Biochemist: The target is the bacterial glycine cleavage system H protein.

Target sequence: MRPRWPGPRTTPSGSARCCRVPPAPSGRPASGNVRTVDTPDDLRYSSDHEWVRVEGGTARMGITDYAQDALGDVVFVQLPSAGAAVTAGSSISEVESTKSVSEIYAPVTGTVVEVNDELADQPQHLNEDPYGDGWICVIELADRGEVDRLLDAEGYRKLVDD

Starting minibinder: QRERQAILKAMQIIFKAIRELFRRIAAGLSPEEQRELKAERRRVRERVRRAGQRALRRVAAAQ

Computed backbone of the complex, before any changes:
């Protein structure tokens, strides 16, 4: 399978999840401008660079600002299907940028109840507004406890700074 | 700038067309046939991405 996130790292043999988007070098601006990576305090995060916003019994998800910056210009999104059952850690979406192809993983277990069909025609929303128009899908939660085990914003910031 | 954006837009249009074509073909296929079609779709997309990368590199070199 293709690596989860873009980068020079080779695709590992087999299907193990071993290649995460490498963080940018510490203190280096992503595009030659000074740019602060946005990590909203009110979201939860996976170590695979997905964000989660809990809305009652559902979890809206997408990729983080860090992840979209590392991917570069997104030109294609393979959306999950509404009605699909997903398991935390399973691949639910595929994103292709000018740099590479990456898989997006379900941060929680449940059933996909809504998908952002605009990403089929406007994949750049992942770059332009990752926490708003760049949402990928909404998952009806099977286990609310999974959300509690995700990283908060501080935990995620420490992860991407390493 | 304008040339880079045109290349990105062309890639988006081509990927959208590939998705639509393969979705239409997939209707009525067996699960095994659908797996093979998905693999072919990935190969086609990879060829398009590499062509786009070459075009982007040429535009960058001309700057």
């Amino acid at each position: 399978m293709r690596p989860r996130w873009p980068g020079p790292r080779t695709t590992p043999s087999g299907s193990a999840r071993c290649c995460r988007v490498p963080p940018a070098p510490s203190g280096r601006p992503a595009s030659g401008n000074v740019r602060t990576v946005d990590t909203p305090d009110d979201l939860r995060y996976s170590s695979d660079h997905e964000w989660v916003r809990v809305e009652g019994g559902t979890a809206r998800m997408g990729i983080t600002d860090y992840a979209q910056d590392a991917l570069g210009d997104v030109v294609f999104v393979q959306l999950p299907s509404a009605g699909a059952a997903v398991t935390a850690g399973s691949s639910i979406s595929e994103v292709e940028s000018t740099k590479s192809v990456s898989e997006i993983y379900a941060p929680v277990t449940g059933t996909v109840v809504e998908v952002n069909d605009e990403l089929a025609d406007q994949p750049q929303h992942l770059n332009e507004d990752p926490y708003g128009d760049g949402w990928i899908c909404v998952i009806e939660l099977a286990d609310r406890g999974e959300v509690d085990r995700l990283l908060d914003a501080e935990g995620y910031r420490k992860l991407v700074d390493d | 700038q304008r040339e880079r954006q045109a290349i990105l837009k062309a890639m988006q249009i081509i990927f959208k067309a590939i998705r639509e074509l393969f979705r239409r073909i997939a209707a009525g296929l067996s699960p095994e046939e659908q797996r093979e079609l998905k693999a072919e779709r990935r190969r086609v997309r990879e060829r398009v991405r590499r062509a786009g990368q070459r075009a982007l590199r040429r535009v960058a070199a001309a700057q």

Structural biologist: Every structure and effect here comes from comparing computed models, not from measurement.

Biochemist: Binder Q53, in helix 2, hydrogen-bonds to the backbone of target T98. How would you describe the impact of Q53R on binding?

Structural biologist: Positive, most likely, so this mutant becomes the parent sequence. Arginine makes the same backbone bond, leaving the predicted gain unexplained.

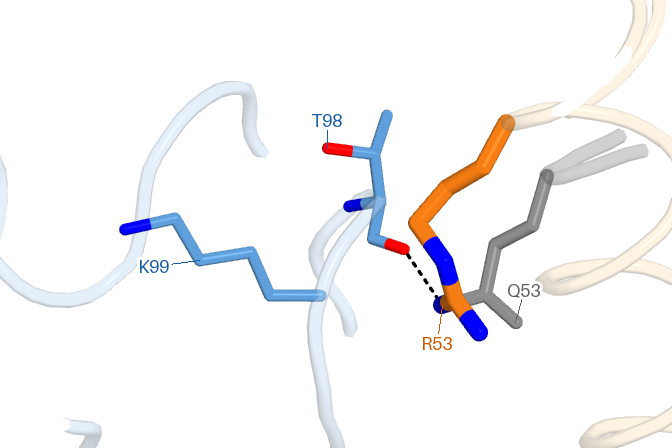
Q53R near target T98 and K99, with the old side chain gray, the new orange and target residues blue. The close-ups each come from a single predicted structure, whose polar contacts are dashed; the text counts only contacts that most of the models share.

Biochemist: Binder K9, in helix 1, only grazes target D121. Does K9P favour or disfavour binding?

Structural biologist: It strongly disfavours predicted binding, and we keep the parent. No reliable pose emerges, probably because proline, lacking a backbone amide hydrogen, disrupts the helix.

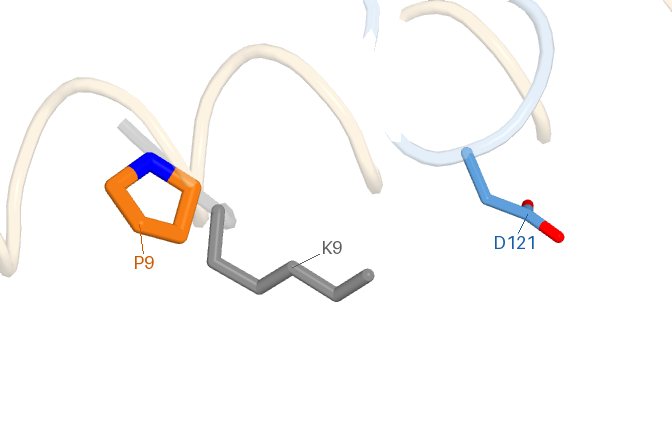
K9P near target D121.

Biochemist: Binder Q12 rests against target V75 and P123. Tell me plainly whether Q12I helps or harms.

Structural biologist: Neither, really, in the prediction, so the parent stays. Isoleucine covers the same nonpolar pair, apparently no better, while binder R49 loses touch with target S100.

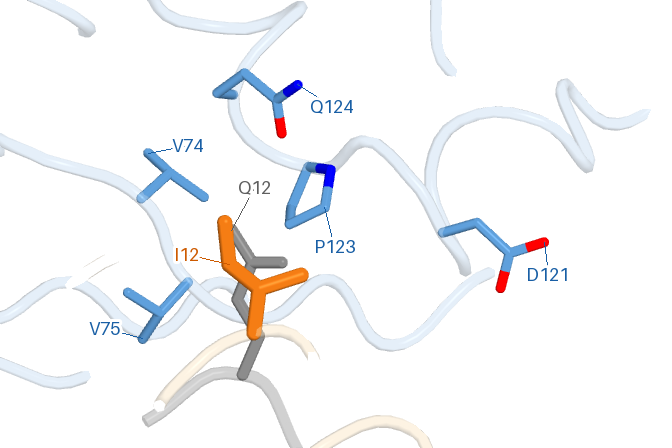
Q12I beside target V75 and P123.

Biochemist: Binder R53 bonds to the target's T98 backbone. How does R53N alter recognition?

Structural biologist: Predicted recognition worsens, and arginine stays. The binder cannot be placed with confidence; asparagine may be too short for a backbone that glutamine and arginine both reach.

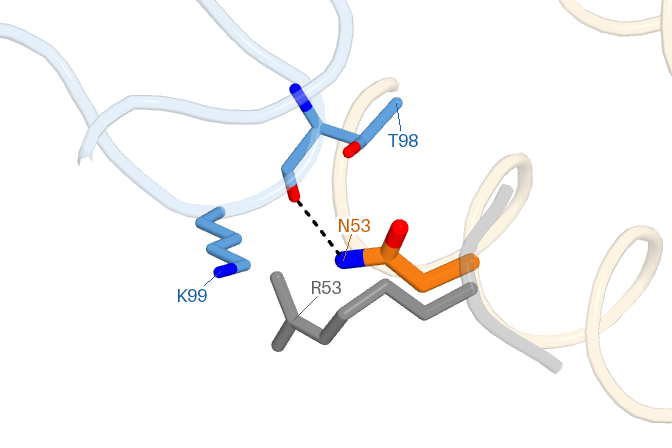
R53N near target T98 and K99.

Biochemist: Binder R19, in helix 1, lies against target F76. Does R19Y leave binding better or worse than the parent's?

Structural biologist: Better, by prediction, and we carry it forward. Tyrosine contacts target F76 and Q78 and hydrogen-bonds to E94. Its ring and hydroxyl seem suited to an aromatic patch bordered by acid.

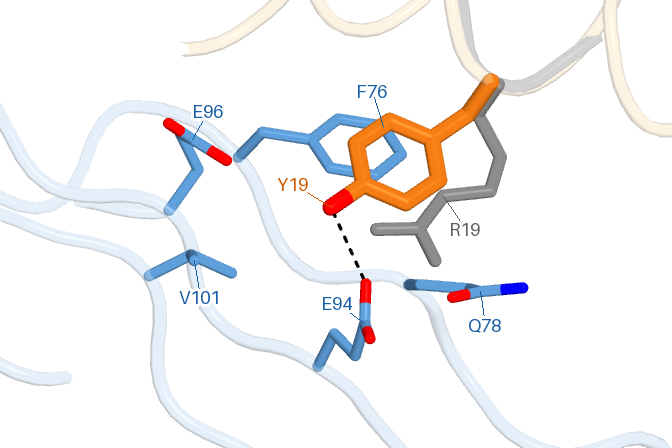
R19Y among target F76, Q78 and E94, with the old binder laid onto the new pose.

Biochemist: Binder R49, in helix 2, forms a salt bridge with target E96 and leans on loop residues T98, K99 and S100. Does R49H make a better or a worse binder?

Structural biologist: A far worse one, computationally, so R49 stays. No dependable pose remains. Histidine, shorter and mostly uncharged, presumably cannot serve both the acid and the loop.

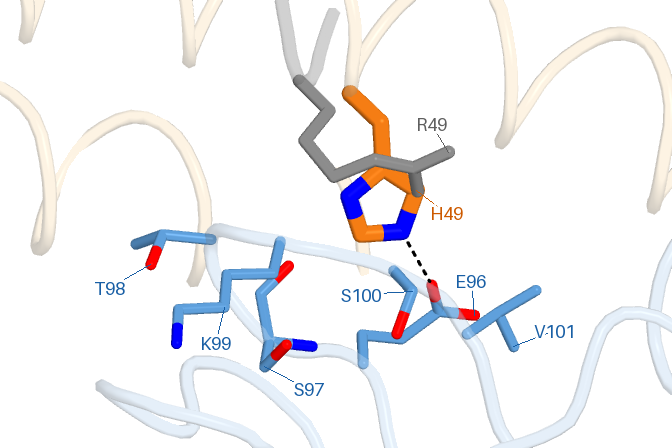
R49H beside target E96 and the T98 to S100 loop.

Biochemist: Binder R4 pairs with target D73, and binder L56 sits against target T98. What is the impact of R4K/L56G?

Structural biologist: Strongly negative, most likely, and we drop it. Lysine keeps the salt bridge, but both G56 and binder R53 lose their packing on T98. Glycine may also loosen the helix, though this pair alone cannot assign blame.

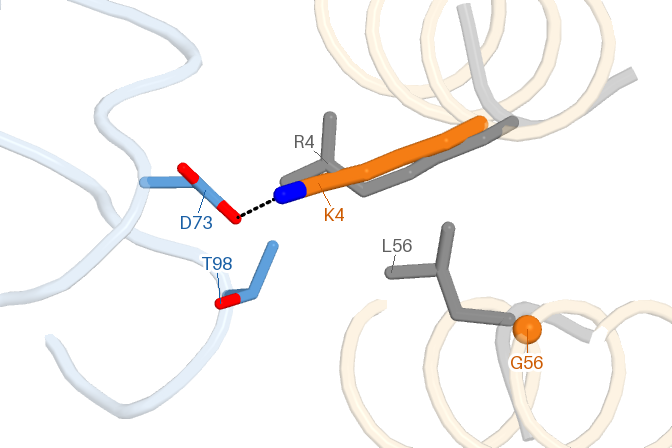
R4K/L56G with target D73 and T98.

Biochemist: Comment on whether L56V, at that same contact with target T98, favours or disfavours binding.

Structural biologist: It disfavours binding in the model, so leucine stays. Valine makes no lasting contact, and binder R53 again slips off T98. Leucine's extra reach seems to matter.

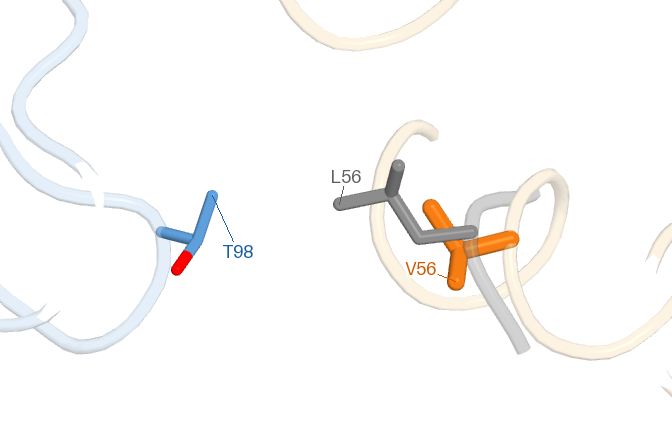
L56V near target T98.

Biochemist: Does R4K alone, at the bridge to target D73, help or harm?

Structural biologist: Neither, as predicted, and the parent stands. Lysine preserves the bridge, so either positive residue appears adequate. That points to L56G as the cause of the double mutant's loss.

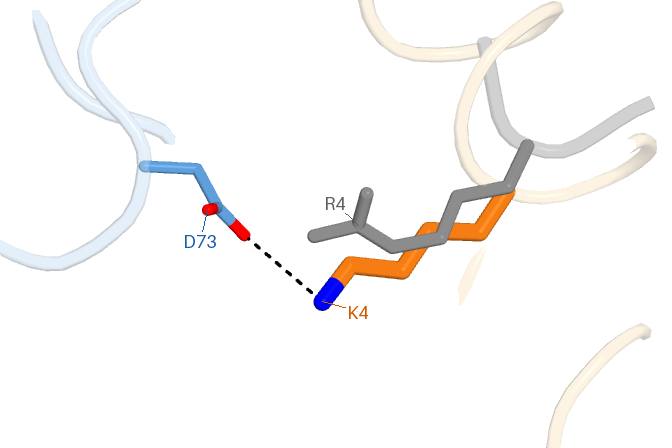
R4K beside target D73.

Biochemist: Binder L8 touches target D73, and binder F15 lies across target V75, F76 and E96. How does L8I/F15R alter recognition?

Structural biologist: Modelled recognition is about unchanged, so we keep the parent. I8 still touches D73. R15 retains F76, loses V75 and forms a salt bridge with E96, while binder R45 and R49 lose theirs. Binder Q12 gains a bond to target V74's backbone. The gains and losses may simply cancel.

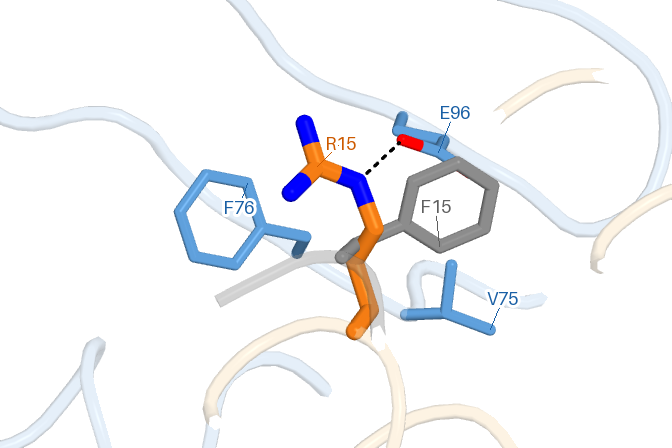
F15R against target V75, F76 and E96.

Biochemist: Binder I14 and V44, one in each helix, have no stable target contact. Does I14G/V44A leave binding better or worse?

Structural biologist: Better, the prediction says, and this becomes the parent. Neither new residue engages the target, but binder L8 now meets target V75, and binder R49 bonds to the target backbone at S97 and S100. Smaller side chains may let the helices settle differently, though neither mutation can be credited alone.

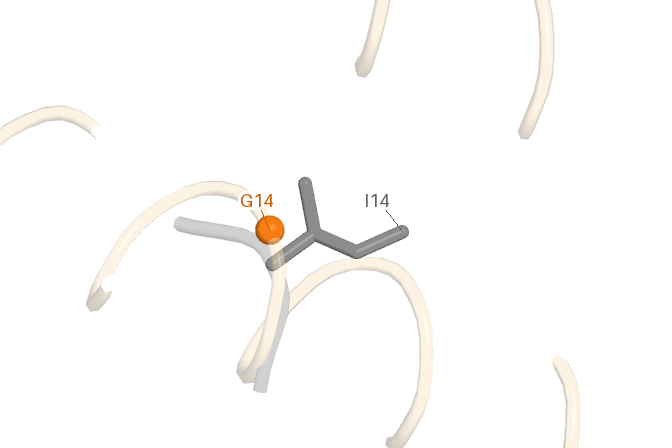
I14G, with no target residue close enough to draw.

Biochemist: Binder Q1 and R42 make no lasting target contact, R45 bridges to target E94 and E96, and R53 now rests on target T98. Is Q1N/R42W/R45S/R53Q a better or a worse binder?

Structural biologist: A better one, by prediction, and all four mutations carry forward. W42 lies against target E94, V101 and E103, hydrogen-bonding to E94. S45 bonds to E96, Q53 bonds to T98's backbone, and N1 stays uninvolved. Binder K38 gains a bridge to target E103, and binder Q12 bonds to V75's backbone, while L8 leaves V75. Broader coverage of the target's strands may explain the gain, but individual shares are unknown.

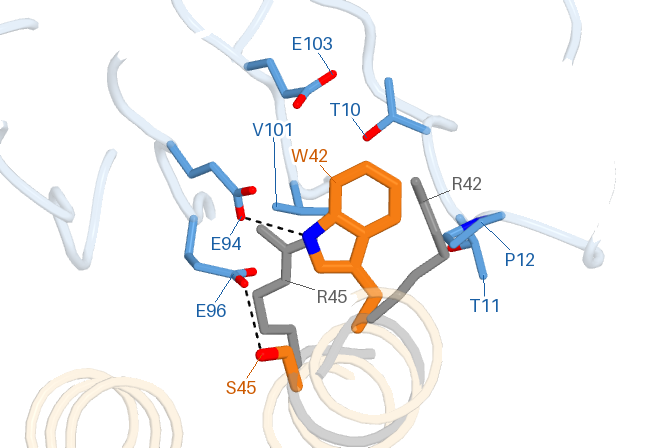
R42W and R45S by target E94, E96, V101 and E103, with the old binder laid onto the new pose.

Biochemist: Binder F15 covers target V75, F76 and E96; binder Y19 contacts F76 and Q78 and now bonds to both E94 and E96. How would you describe the impact of F15V/Y19F?

Structural biologist: Very negative, most likely, so the parent stays. V15 misses V75, and F19, lacking the hydroxyl, loses both glutamates. Binder Q12 and R49 also lose backbone bonds, which a few new contacts elsewhere apparently cannot offset. Either mutation could be responsible.

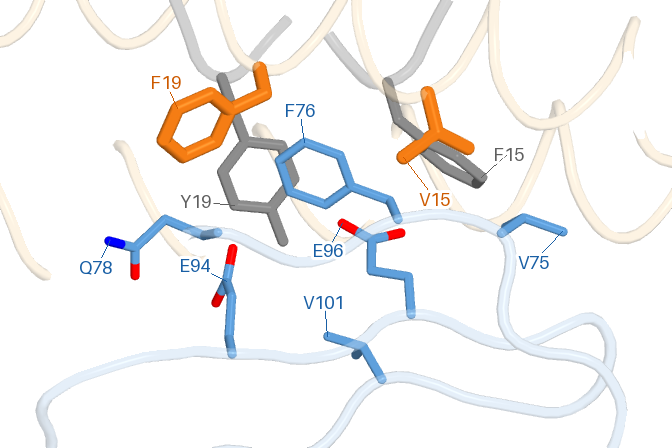
F15V/Y19F near target V75, F76, E94 and E96.

Biochemist: Binder Q12 bonds to the target backbone at V75 and A120, and binder W42 covers target E94, V101 and E103. Does Q12K/W42R favour or disfavour binding?

Structural biologist: It is predicted to do neither, and we leave it behind. K12 touches V75 and P123 and bonds to D121's backbone, while binder K16 loses its links to target A120 and D121. R42 bridges to E94 and E103, perhaps replacing tryptophan's packing with charge pairing.

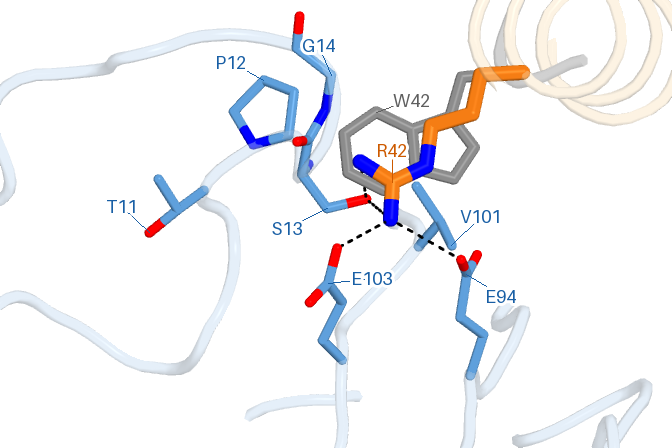
W42R near target E94, V101 and E103.

Biochemist: Binder A39, in helix 2, has no persistent target contact. Does A39P help or harm?

Structural biologist: Neither, really, in the model; alanine stays. Proline makes no stable contact either, and the contacts don't explain why this helix tolerates it.

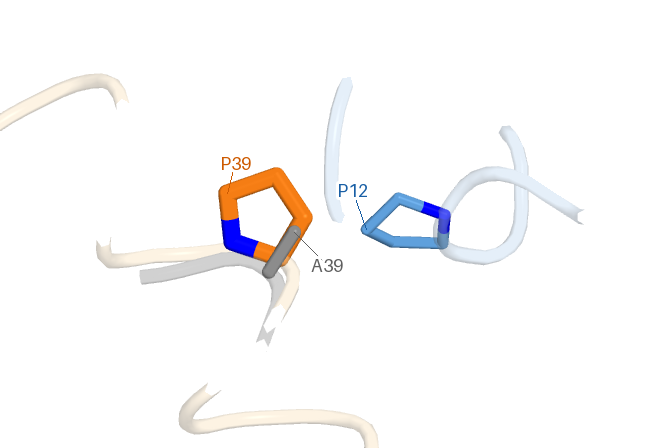
A39P near target P12.

Biochemist: Binder R49 bridges to target E96, bonds to the S97 and S100 backbone, and lies along T98 to S100. How does R49Y alter recognition?

Structural biologist: Predicted recognition worsens sharply, so arginine stays. Tyrosine touches only K99; binder M11 also loses target T98, and Q12 its bond to V75. As with histidine, a ring seems unable to replace arginine's charge and multiple hydrogen-bond donors.

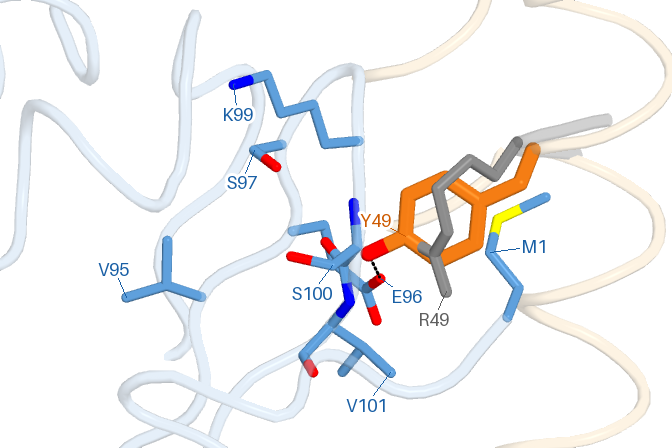
R49Y near target E96, S97, K99 and S100.

Biochemist: Binder K16 touches target F76, bonds to A120's backbone and pairs with D121. Does K16A leave binding better or worse?

Structural biologist: Neither; predicted binding looks about equal, and the parent stands. Alanine keeps only F76, and binder Q12 loses its bond to target V75. These polar links seem dispensable, perhaps because water competes for them.

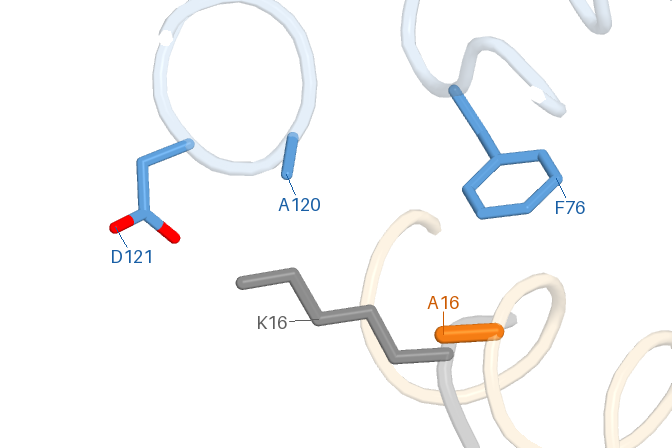
K16A near target F76, A120 and D121.

Biochemist: Binder F15 sits on target V75, F76 and E96, and binder K38 pairs with target E103. Does F15N/K38R make a better or a worse binder?

Structural biologist: A much worse one, by prediction, and we discard it. No trustworthy pose appears. Small, polar asparagine probably suits the nonpolar patch poorly, but K38R's share cannot be separated.

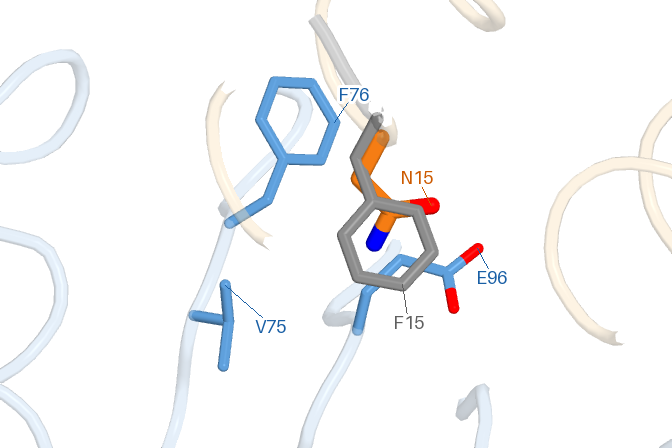
F15N by target V75, F76 and E96, with the mutant laid onto the parent's pose.

Biochemist: Binder I18 has no stable target contact, while binder W42 lies on target E94, V101 and E103. What is the impact of I18V/W42R?

Structural biologist: Negligible, most likely, so the parent stays. V18 remains uninvolved, and binder Q12 loses its bond to target V75. R42 again bridges to E94 and E103, suggesting that this acidic patch accepts either residue.

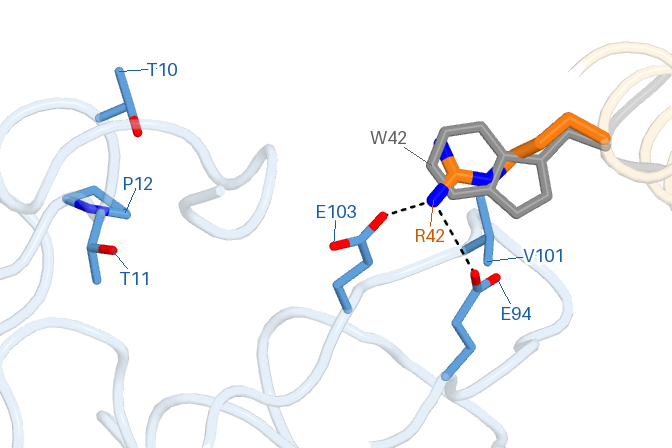
W42R beside target E94, V101 and E103.

Biochemist: Which design is best overall?

Structural biologist: The current parent, carrying Q1N/I14G/R19Y/R42W/V44A/R45S relative to the start. It is predicted to bind far better, with a confidently modelled interface.

Final sequence: NRERQAILKAMQIGFKAIYELFRRIAAGLSPEEQRELKAERWRASERVRRAGQRALRRVAAAQ

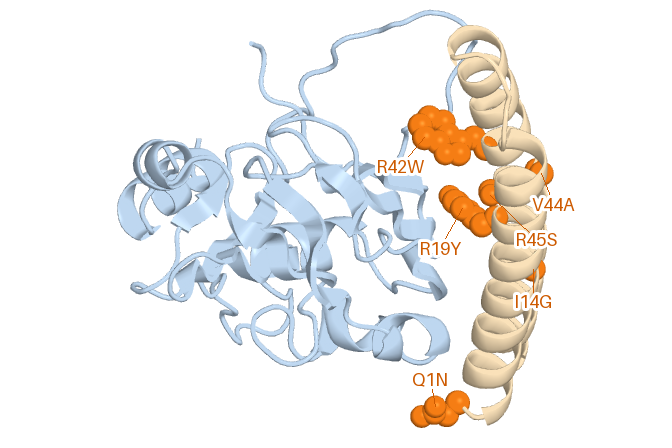
The final complex, target pale blue and binder pale orange, with changed side chains as orange spheres.

Biochemist: What does this target want from a binder?

Structural biologist: The predictions favour arginine at binder position 49, joining target E96 to the neighbouring loop, and tyrosine at 19, linking target F76 to the acidic E94 and E96. Binder position 15 seems to want a large side chain on F76: phenylalanine serves, and arginine is tolerated alongside L8I. Target T98 is best met by leucine at 56 and a long hydrogen-bond donor, arginine or glutamine, at 53.

Binder position 42 accepts tryptophan or arginine against target E94 and E103, position 4 takes arginine or lysine against target D73, and 12 and 16 are forgiving. The predictions argue against proline at 9, histidine or tyrosine at 49, and shorter side chains at 53 or 56. Shrinking 15 or removing Y19's hydroxyl also looks risky, though those mutations appear only in pairs.